Engineer: The target is a helix-turn-helix protein from Eubacteriales.

Target sequence: MIKIHLSKILGEKRMSQAELARITNIRPNTISEIYNELIERINLEHLDKICEVLNCDVADLIEHIPNKRR

Starting minibinder: SLIANELNKLLNFEGKSATEINKIINRIGDLIVKAESLSPKEIRRLIRDFDKALALAEKAAKAVPQPPPSPDYMSPLEMVAVAKQELAELKRRA

Backbone model:
Amino acid sequence: MIKIHLSKILGEKRMSQAELARITNIRPNTISEIYNELIERINLEHLDKICEVLNCDVADLIEHIPNKRR
Amino acid sequence: SLIANELNKLLNFEGKSATEINKIINRIGDLIVKAESLSPKEIRRLIRDFDKALALAEKAAKAVPQPPPSPDYMSPLEMVAVAKQELAELKRRA
Repeated sequence: MIKIHLSKILGEKRMSQAELARITNIRPNTISEIYNELIERINLEHLDKICEVLNCDVADLIEHIPNKRR
Repeated sequence: SLIANELNKLLNFEGKSATEINKIINRIGDLIVKAESLSPKEIRRLIRDFDKALALAEKAAKAVPQPPPSPDYMSPLEMVAVAKQELAELKRRA
């Protein structure tokens, strides 16, 4: 499975979704979909902007967790 | 106050492009977030200043050509709406 850690990182930095959307110039609905792990496709430019603002690597934001079942 | 002084320096929208207006709105939003650390009394004194600033930003945003819709950026009007959400949260703390 793919885990998205945006909620954890925003909590650590005490940054709201609205602040992130404004600084990155990414629509609030897109930020919300990433935050709630509802997004199915992610724009690489959005990843770049988010990682730059949050001062993190893509690996901090997106993690592959090995699937235990086949 | 220091935040009010910085805010007043930002309120020049004359002749600005959509990109420049978005930069001004971003700085207003940063000041709204900075105000969250102030006492409720100080926040209440700033709310009128922030309301006025965002009303001026909205007027300027309406006066520029709206860019085509894009998943990769927000228009000035959309940016104002986001900053207004942050101001509403600040008002709830006061």

All structures and binding effects here are computed, and would take experiments to confirm.

The first step is I25V/N26W in the binder's helix 2. What happens?

Analyst: I25 only grazes target R22, while N26 lies against it and hydrogen-bonds to it through backbone and side chain. The variant ranks far worse than the start, with no reliable binding pose. Tryptophan may be a poor substitute for a small polar contact, though the mutations aren't separated.

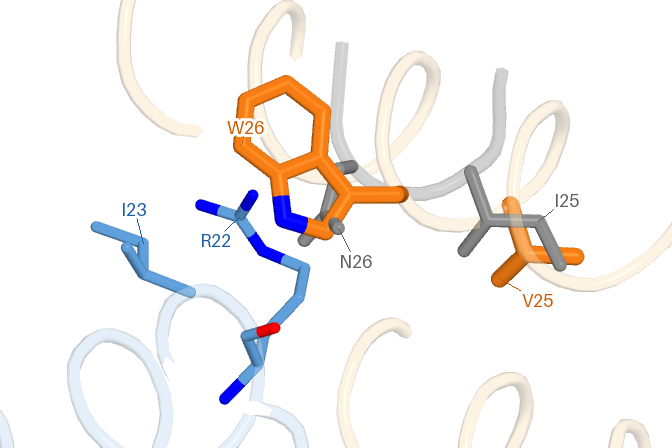
I25V/N26W near target R22 and I23, with old side chains gray, new ones orange and target residues blue. Throughout, dashed lines are the polar contacts of just the one model drawn; some don't hold up in repeat predictions, and the text doesn't count them.

Engineer: What about E78Y/M79E, in helix 4 of the starting design?

Analyst: E78 forms a salt bridge with target R27, and M79 rests against target R22. This pair comes out far behind in the prediction and cannot be placed with confidence. Losing a charge pair and a nonpolar contact together probably costs too much.

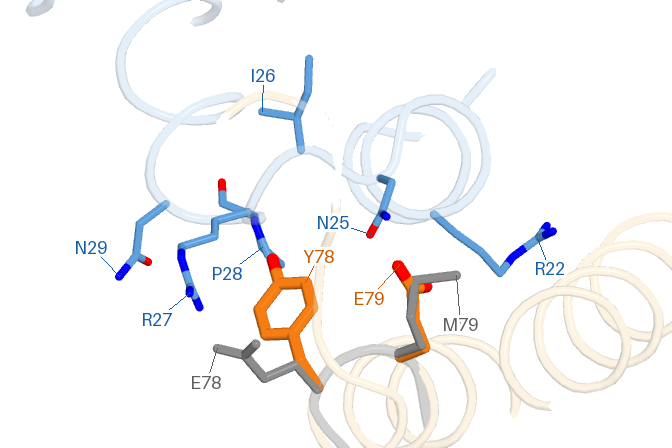
E78Y/M79E laid onto the earlier pose, near target R22 and R27.

Engineer: And Y73L, in the loop before helix 4?

Analyst: Y73 just brushes target N25 and R27. Leucine ranks better, so this becomes the working design. The backbone of L73 now hydrogen-bonds to target R27, suggesting that the smaller side chain lets the loop settle against the target.

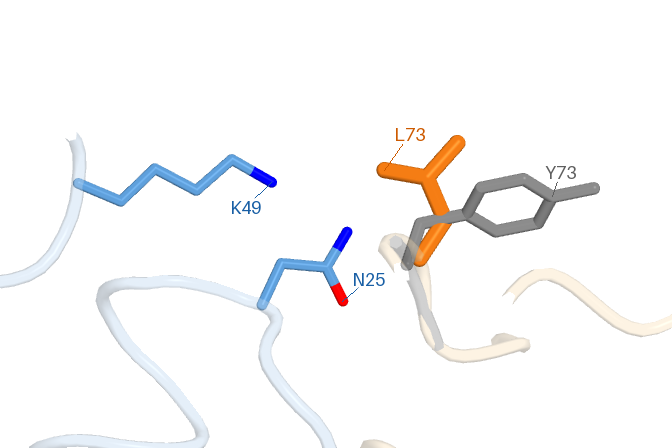
Y73L beside target N25 and K49.

Engineer: With L73 in place, how does N26L/D72Y/Q85I do?

Analyst: N26 hydrogen-bonds to target R22. Loop residue D72 hydrogen-bonds to target H46 but sits near the like-charged target E45, and Q85 in helix 4 scarcely reaches target A18. The variant underperforms badly in silico, with no dependable pose. Lost hydrogen bonds may outweigh any relief from charge repulsion.

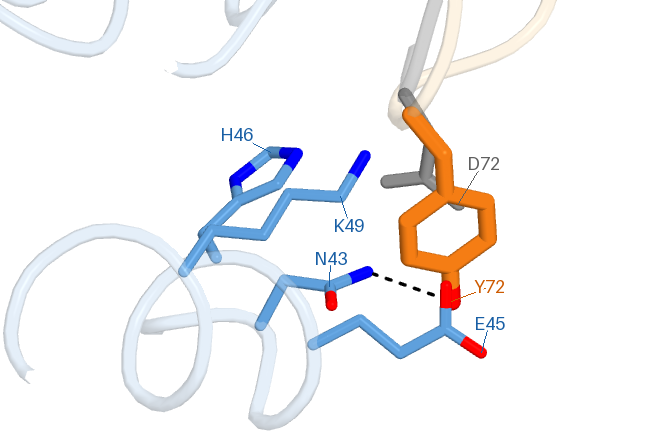
D72Y among target N43, E45, H46 and K49.

Engineer: What does E36R/Q66G do?

Analyst: Neither E36 in helix 2 nor Q66 in the loop touches the target consistently. The pair comes out ahead in the prediction and joins the working design. R36 forms a salt bridge with target E19, while G66 makes no stable contact. Elsewhere, binder L73 meets target N25, binder Q85 meets target A18, and binder E89 hydrogen-bonds to target S16. Binder S70 loses its backbone bond to target R27, and binder E86 loses a close like-charge approach to target E19. The new charge pair is a plausible cause, but glycine's flexibility could contribute too.

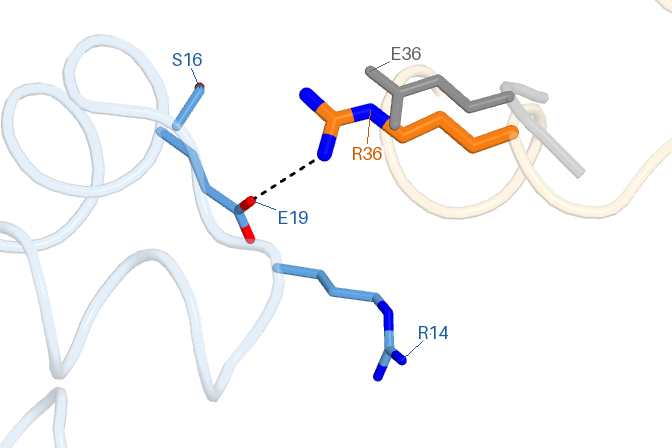
E36R with target R14, S16 and E19.

Engineer: How about E86D, in helix 4?

Analyst: E86 lies against target A18, E19 and R22, forming a salt bridge with that arginine. Aspartate ranks far worse and gives no trustworthy pose. It keeps the charge but is one carbon shorter, so reach appears to matter.

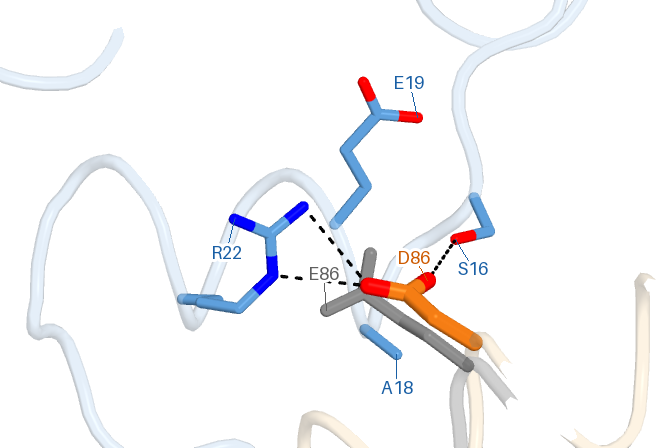
E86D near target A18, E19 and R22.

Engineer: And M74V/E78L/V82L?

Analyst: Loop residue M74 touches target N25 and R27, and its backbone hydrogen-bonds to that asparagine. E78 lies along target R27 and pairs with its charge, while V82 in helix 4 nestles against target A18, R22 and P28. The variant is predicted to bind far worse, and its placement is uncertain. The missing acid, altered nonpolar shapes or both could be responsible.

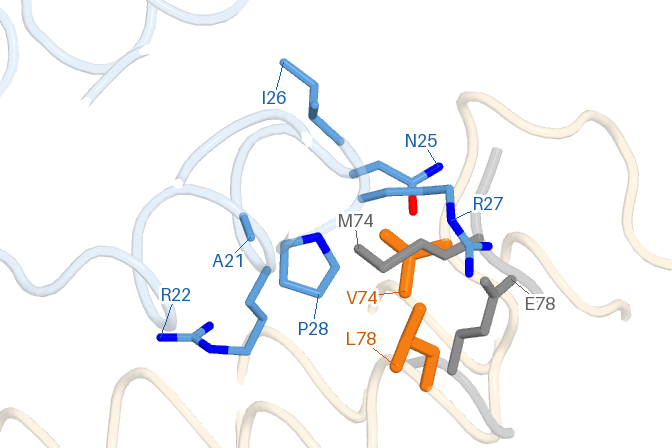
M74V/E78L near target N25, R27 and P28.

Engineer: What happens with E86R?

Analyst: This replaces the glutamate paired with target R22. It falls far behind the working design in the prediction, with no convincing pose. Arginine is long, but would probably set one positive charge against another.

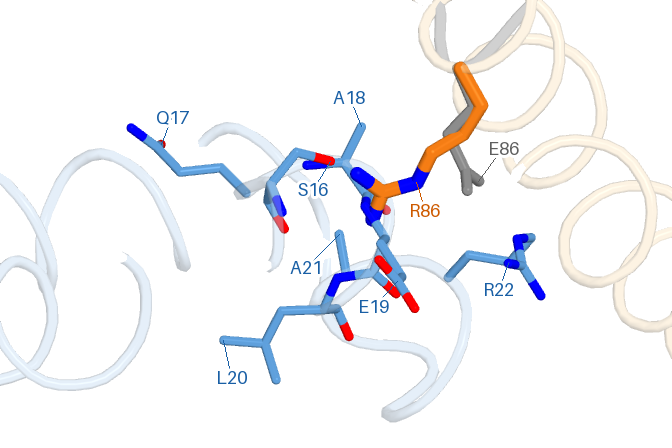
E86R overlaid on the earlier pose, near target A18, E19 and R22.

Engineer: How does N26Q/L46V/V64A fare?

Analyst: N26 hydrogen-bonds to target R22, whereas L46 in helix 3 and V64 in the loop have no lasting target contact. This step outperforms the working design in silico, and all three mutations are kept. Q26 retains the hydrogen bonding, reaches the backbone of target R22 as well, and rests against that residue. V46 and A64 still make no regular contact. Glutamine's extra carbon likely helps its amide reach, although its effect isn't isolated.

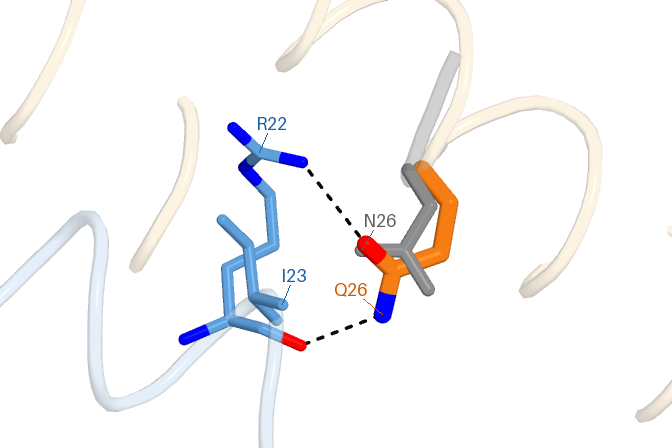
N26Q beside target R22 and I23.

Engineer: What about E86H on that background?

Analyst: E86 still touches target A18, E19 and R22, pairing with the arginine while close to the like-charged glutamate. Histidine ranks far worse, leaving the pose unresolved. Being shorter and mostly neutral, it presumably cannot replace the salt bridge.

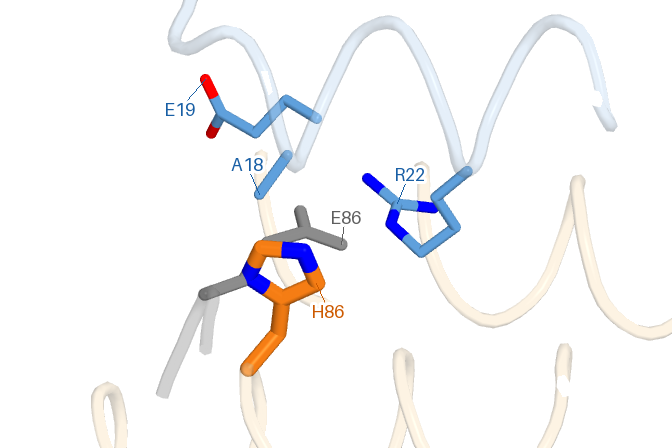
E86H with target A18, E19 and R22.

Engineer: And V33Y/R36Y/L73H?

Analyst: In helix 2, V33 leans on target E19 and R36 pairs with its charge. The L73 backbone bonds to target R27. The combination underperforms by a wide margin in silico. Y33 still touches target E19, but Y36 has no persistent contact, and H73 only skims target N25 and R27. Binder E86 also loses its packing against target E19, and binder E89 its bond to target S16. The lost polar contacts likely explain the drop, though no single mutation can be blamed.

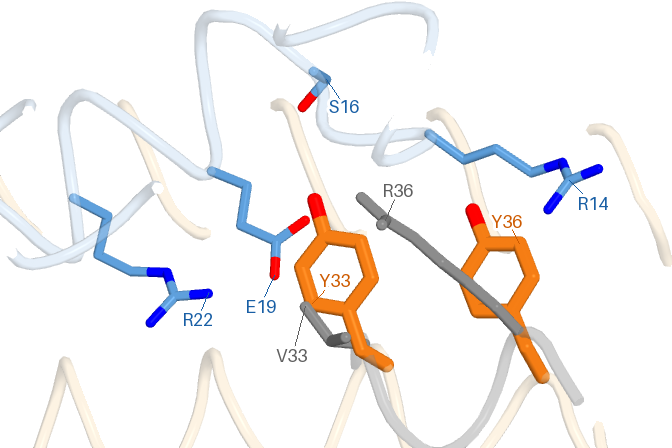
V33Y/R36Y near target R14, S16, E19 and R22.

Engineer: What comes of G29Q/Q85F/E86R?

Analyst: The backbone of G29 in helix 2 hydrogen-bonds to target R22, the same arginine that E86 pairs with. Q85 rests on target A18. Predicted binding is far worse, and no clear pose emerges. E86R was already damaging alone, so this says little about the other two mutations.

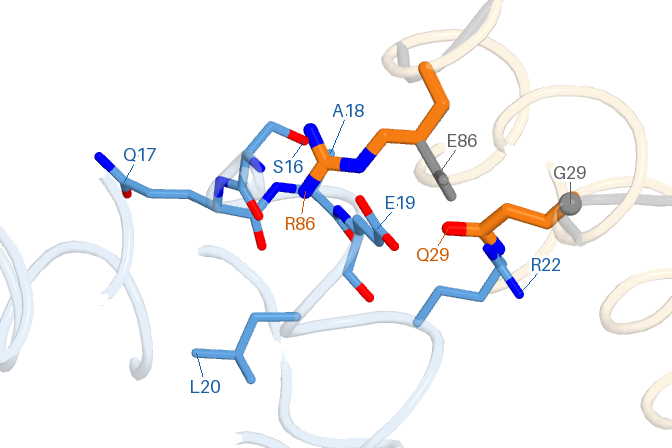
G29Q/E86R laid onto the earlier pose, near target A18, E19 and R22.

Engineer: How does M74S/M79A do?

Analyst: M74 covers target N25 and R27, with a backbone bond to the former, and M79 lies against target R22. The pair ranks far worse, without a reliable pose. Such small side chains probably cannot fill the space the methionines occupy.

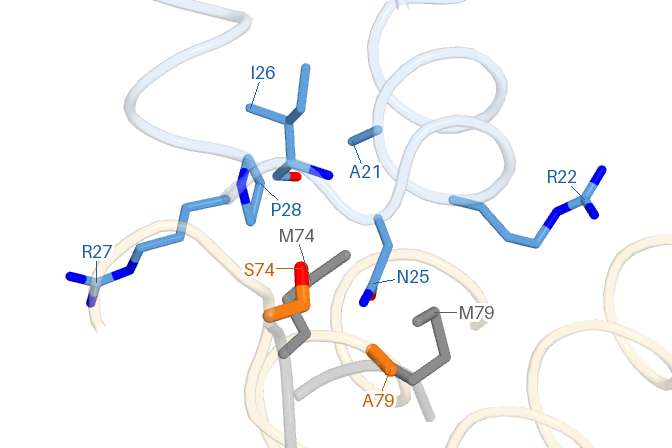
M74S/M79A near target R22, N25 and R27.

Engineer: And E89K, further along helix 4?

Analyst: E89 hydrogen-bonds to target S16. Lysine comes out far behind in the prediction, and the binder's position becomes uncertain. Unlike glutamate, a charged lysine side chain cannot accept a hydrogen bond from serine. That may contribute, although one contact hardly explains so large a drop.

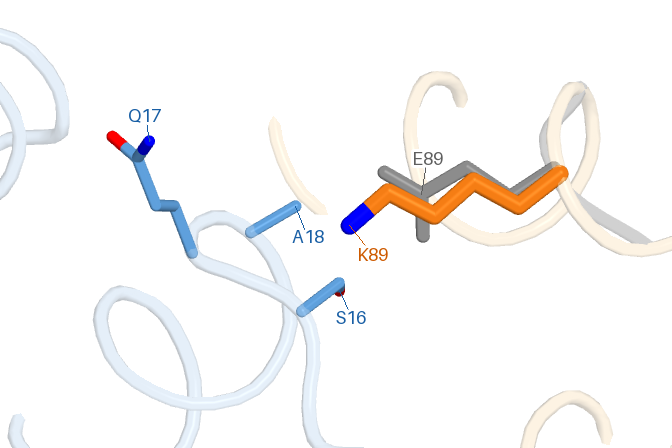
E89K overlaid on the earlier pose, beside target S16, Q17 and A18.

Engineer: What about G29E/E86N?

Analyst: Both positions hold target R22, G29 by its backbone and E86 by its charge. The variant underperforms heavily in silico and has no dependable pose. Asparagine is short and neutral, and an acid at binder position 29 apparently doesn't compensate. It might also crowd the site.

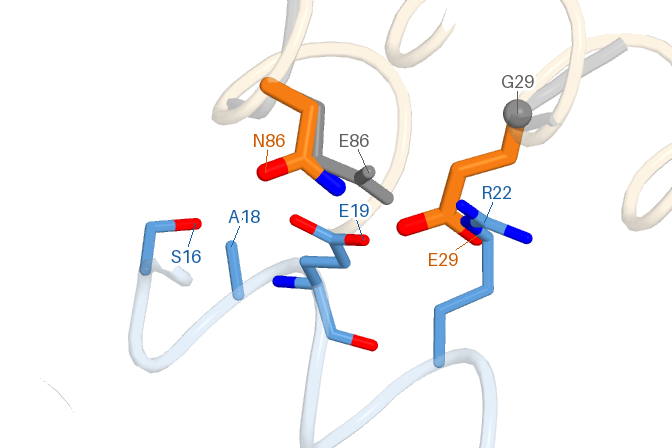
G29E/E86N laid onto the earlier pose, near target E19 and R22.

Engineer: How does M79Y/Q85Y/E86F fare?

Analyst: M79 touches target R22, Q85 touches target A18, and E86 contacts both, along with target E19. This step ranks far worse, with no convincing placement. Phenylalanine cannot form the salt bridge to target R22, and three aromatic rings may be too bulky for this face of helix 4.

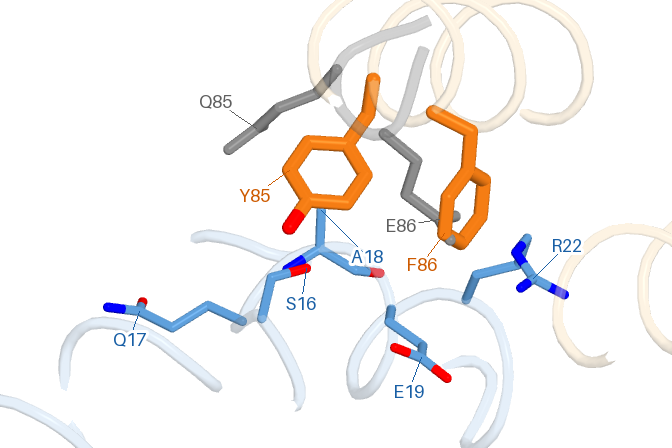
Q85Y/E86F overlaid on the earlier pose, near target A18, E19 and R22.

Engineer: Which design is best overall?

Analyst: The working design carrying N26Q/E36R/L46V/V64A/Q66G/Y73L. It ranks far better than the start, and its interface is predicted with confidence.

Final sequence: SLIANELNKLLNFEGKSATEINKIIQRIGDLIVKARSLSPKEIRRVIRDFDKALALAEKAAKAAPGPPPSPDLMSPLEMVAVAKQELAELKRRA

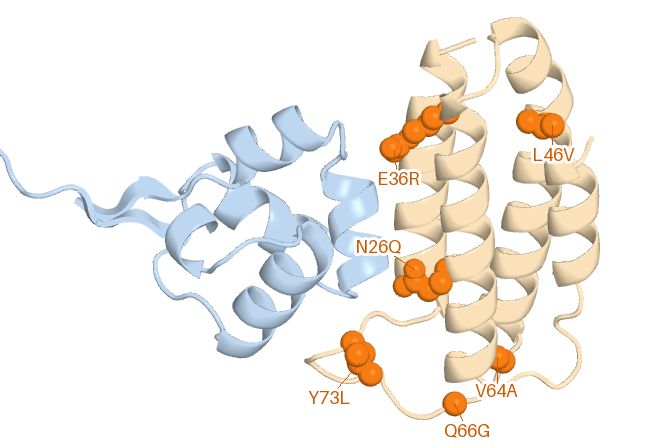
The whole final complex, with the target pale blue, the binder pale orange and side chains that differ from the start as orange spheres.

Engineer: So what does this target want from a binder?

Analyst: The predictions favor surrounding target R22. The binder does this with an amide at 26, glutamine in the best design, plus the G29 backbone, salt bridges from D30 and E86, and nonpolar packing from M79 and V82. The evidence is clearest for E86, which seems to need both length and negative charge despite neighboring target E19: aspartate, histidine and arginine each rank far worse alone.

Along the target's loop at N25 and R27, the predictions favor backbone hydrogen bonds from the binder's loop, leucine over tyrosine at 73, and keeping M74 and the acidic E78. They also favor glutamate over lysine at binder position 89, facing target S16, and designs with V33 and a positive R36 facing target E19. Only binder positions 73, 86 and 89 are changed alone, so the other preferences are less certain. Avoid removing the acids that pair with the target's arginines, shrinking both methionines, or trading polar contacts for bulky aromatic rings.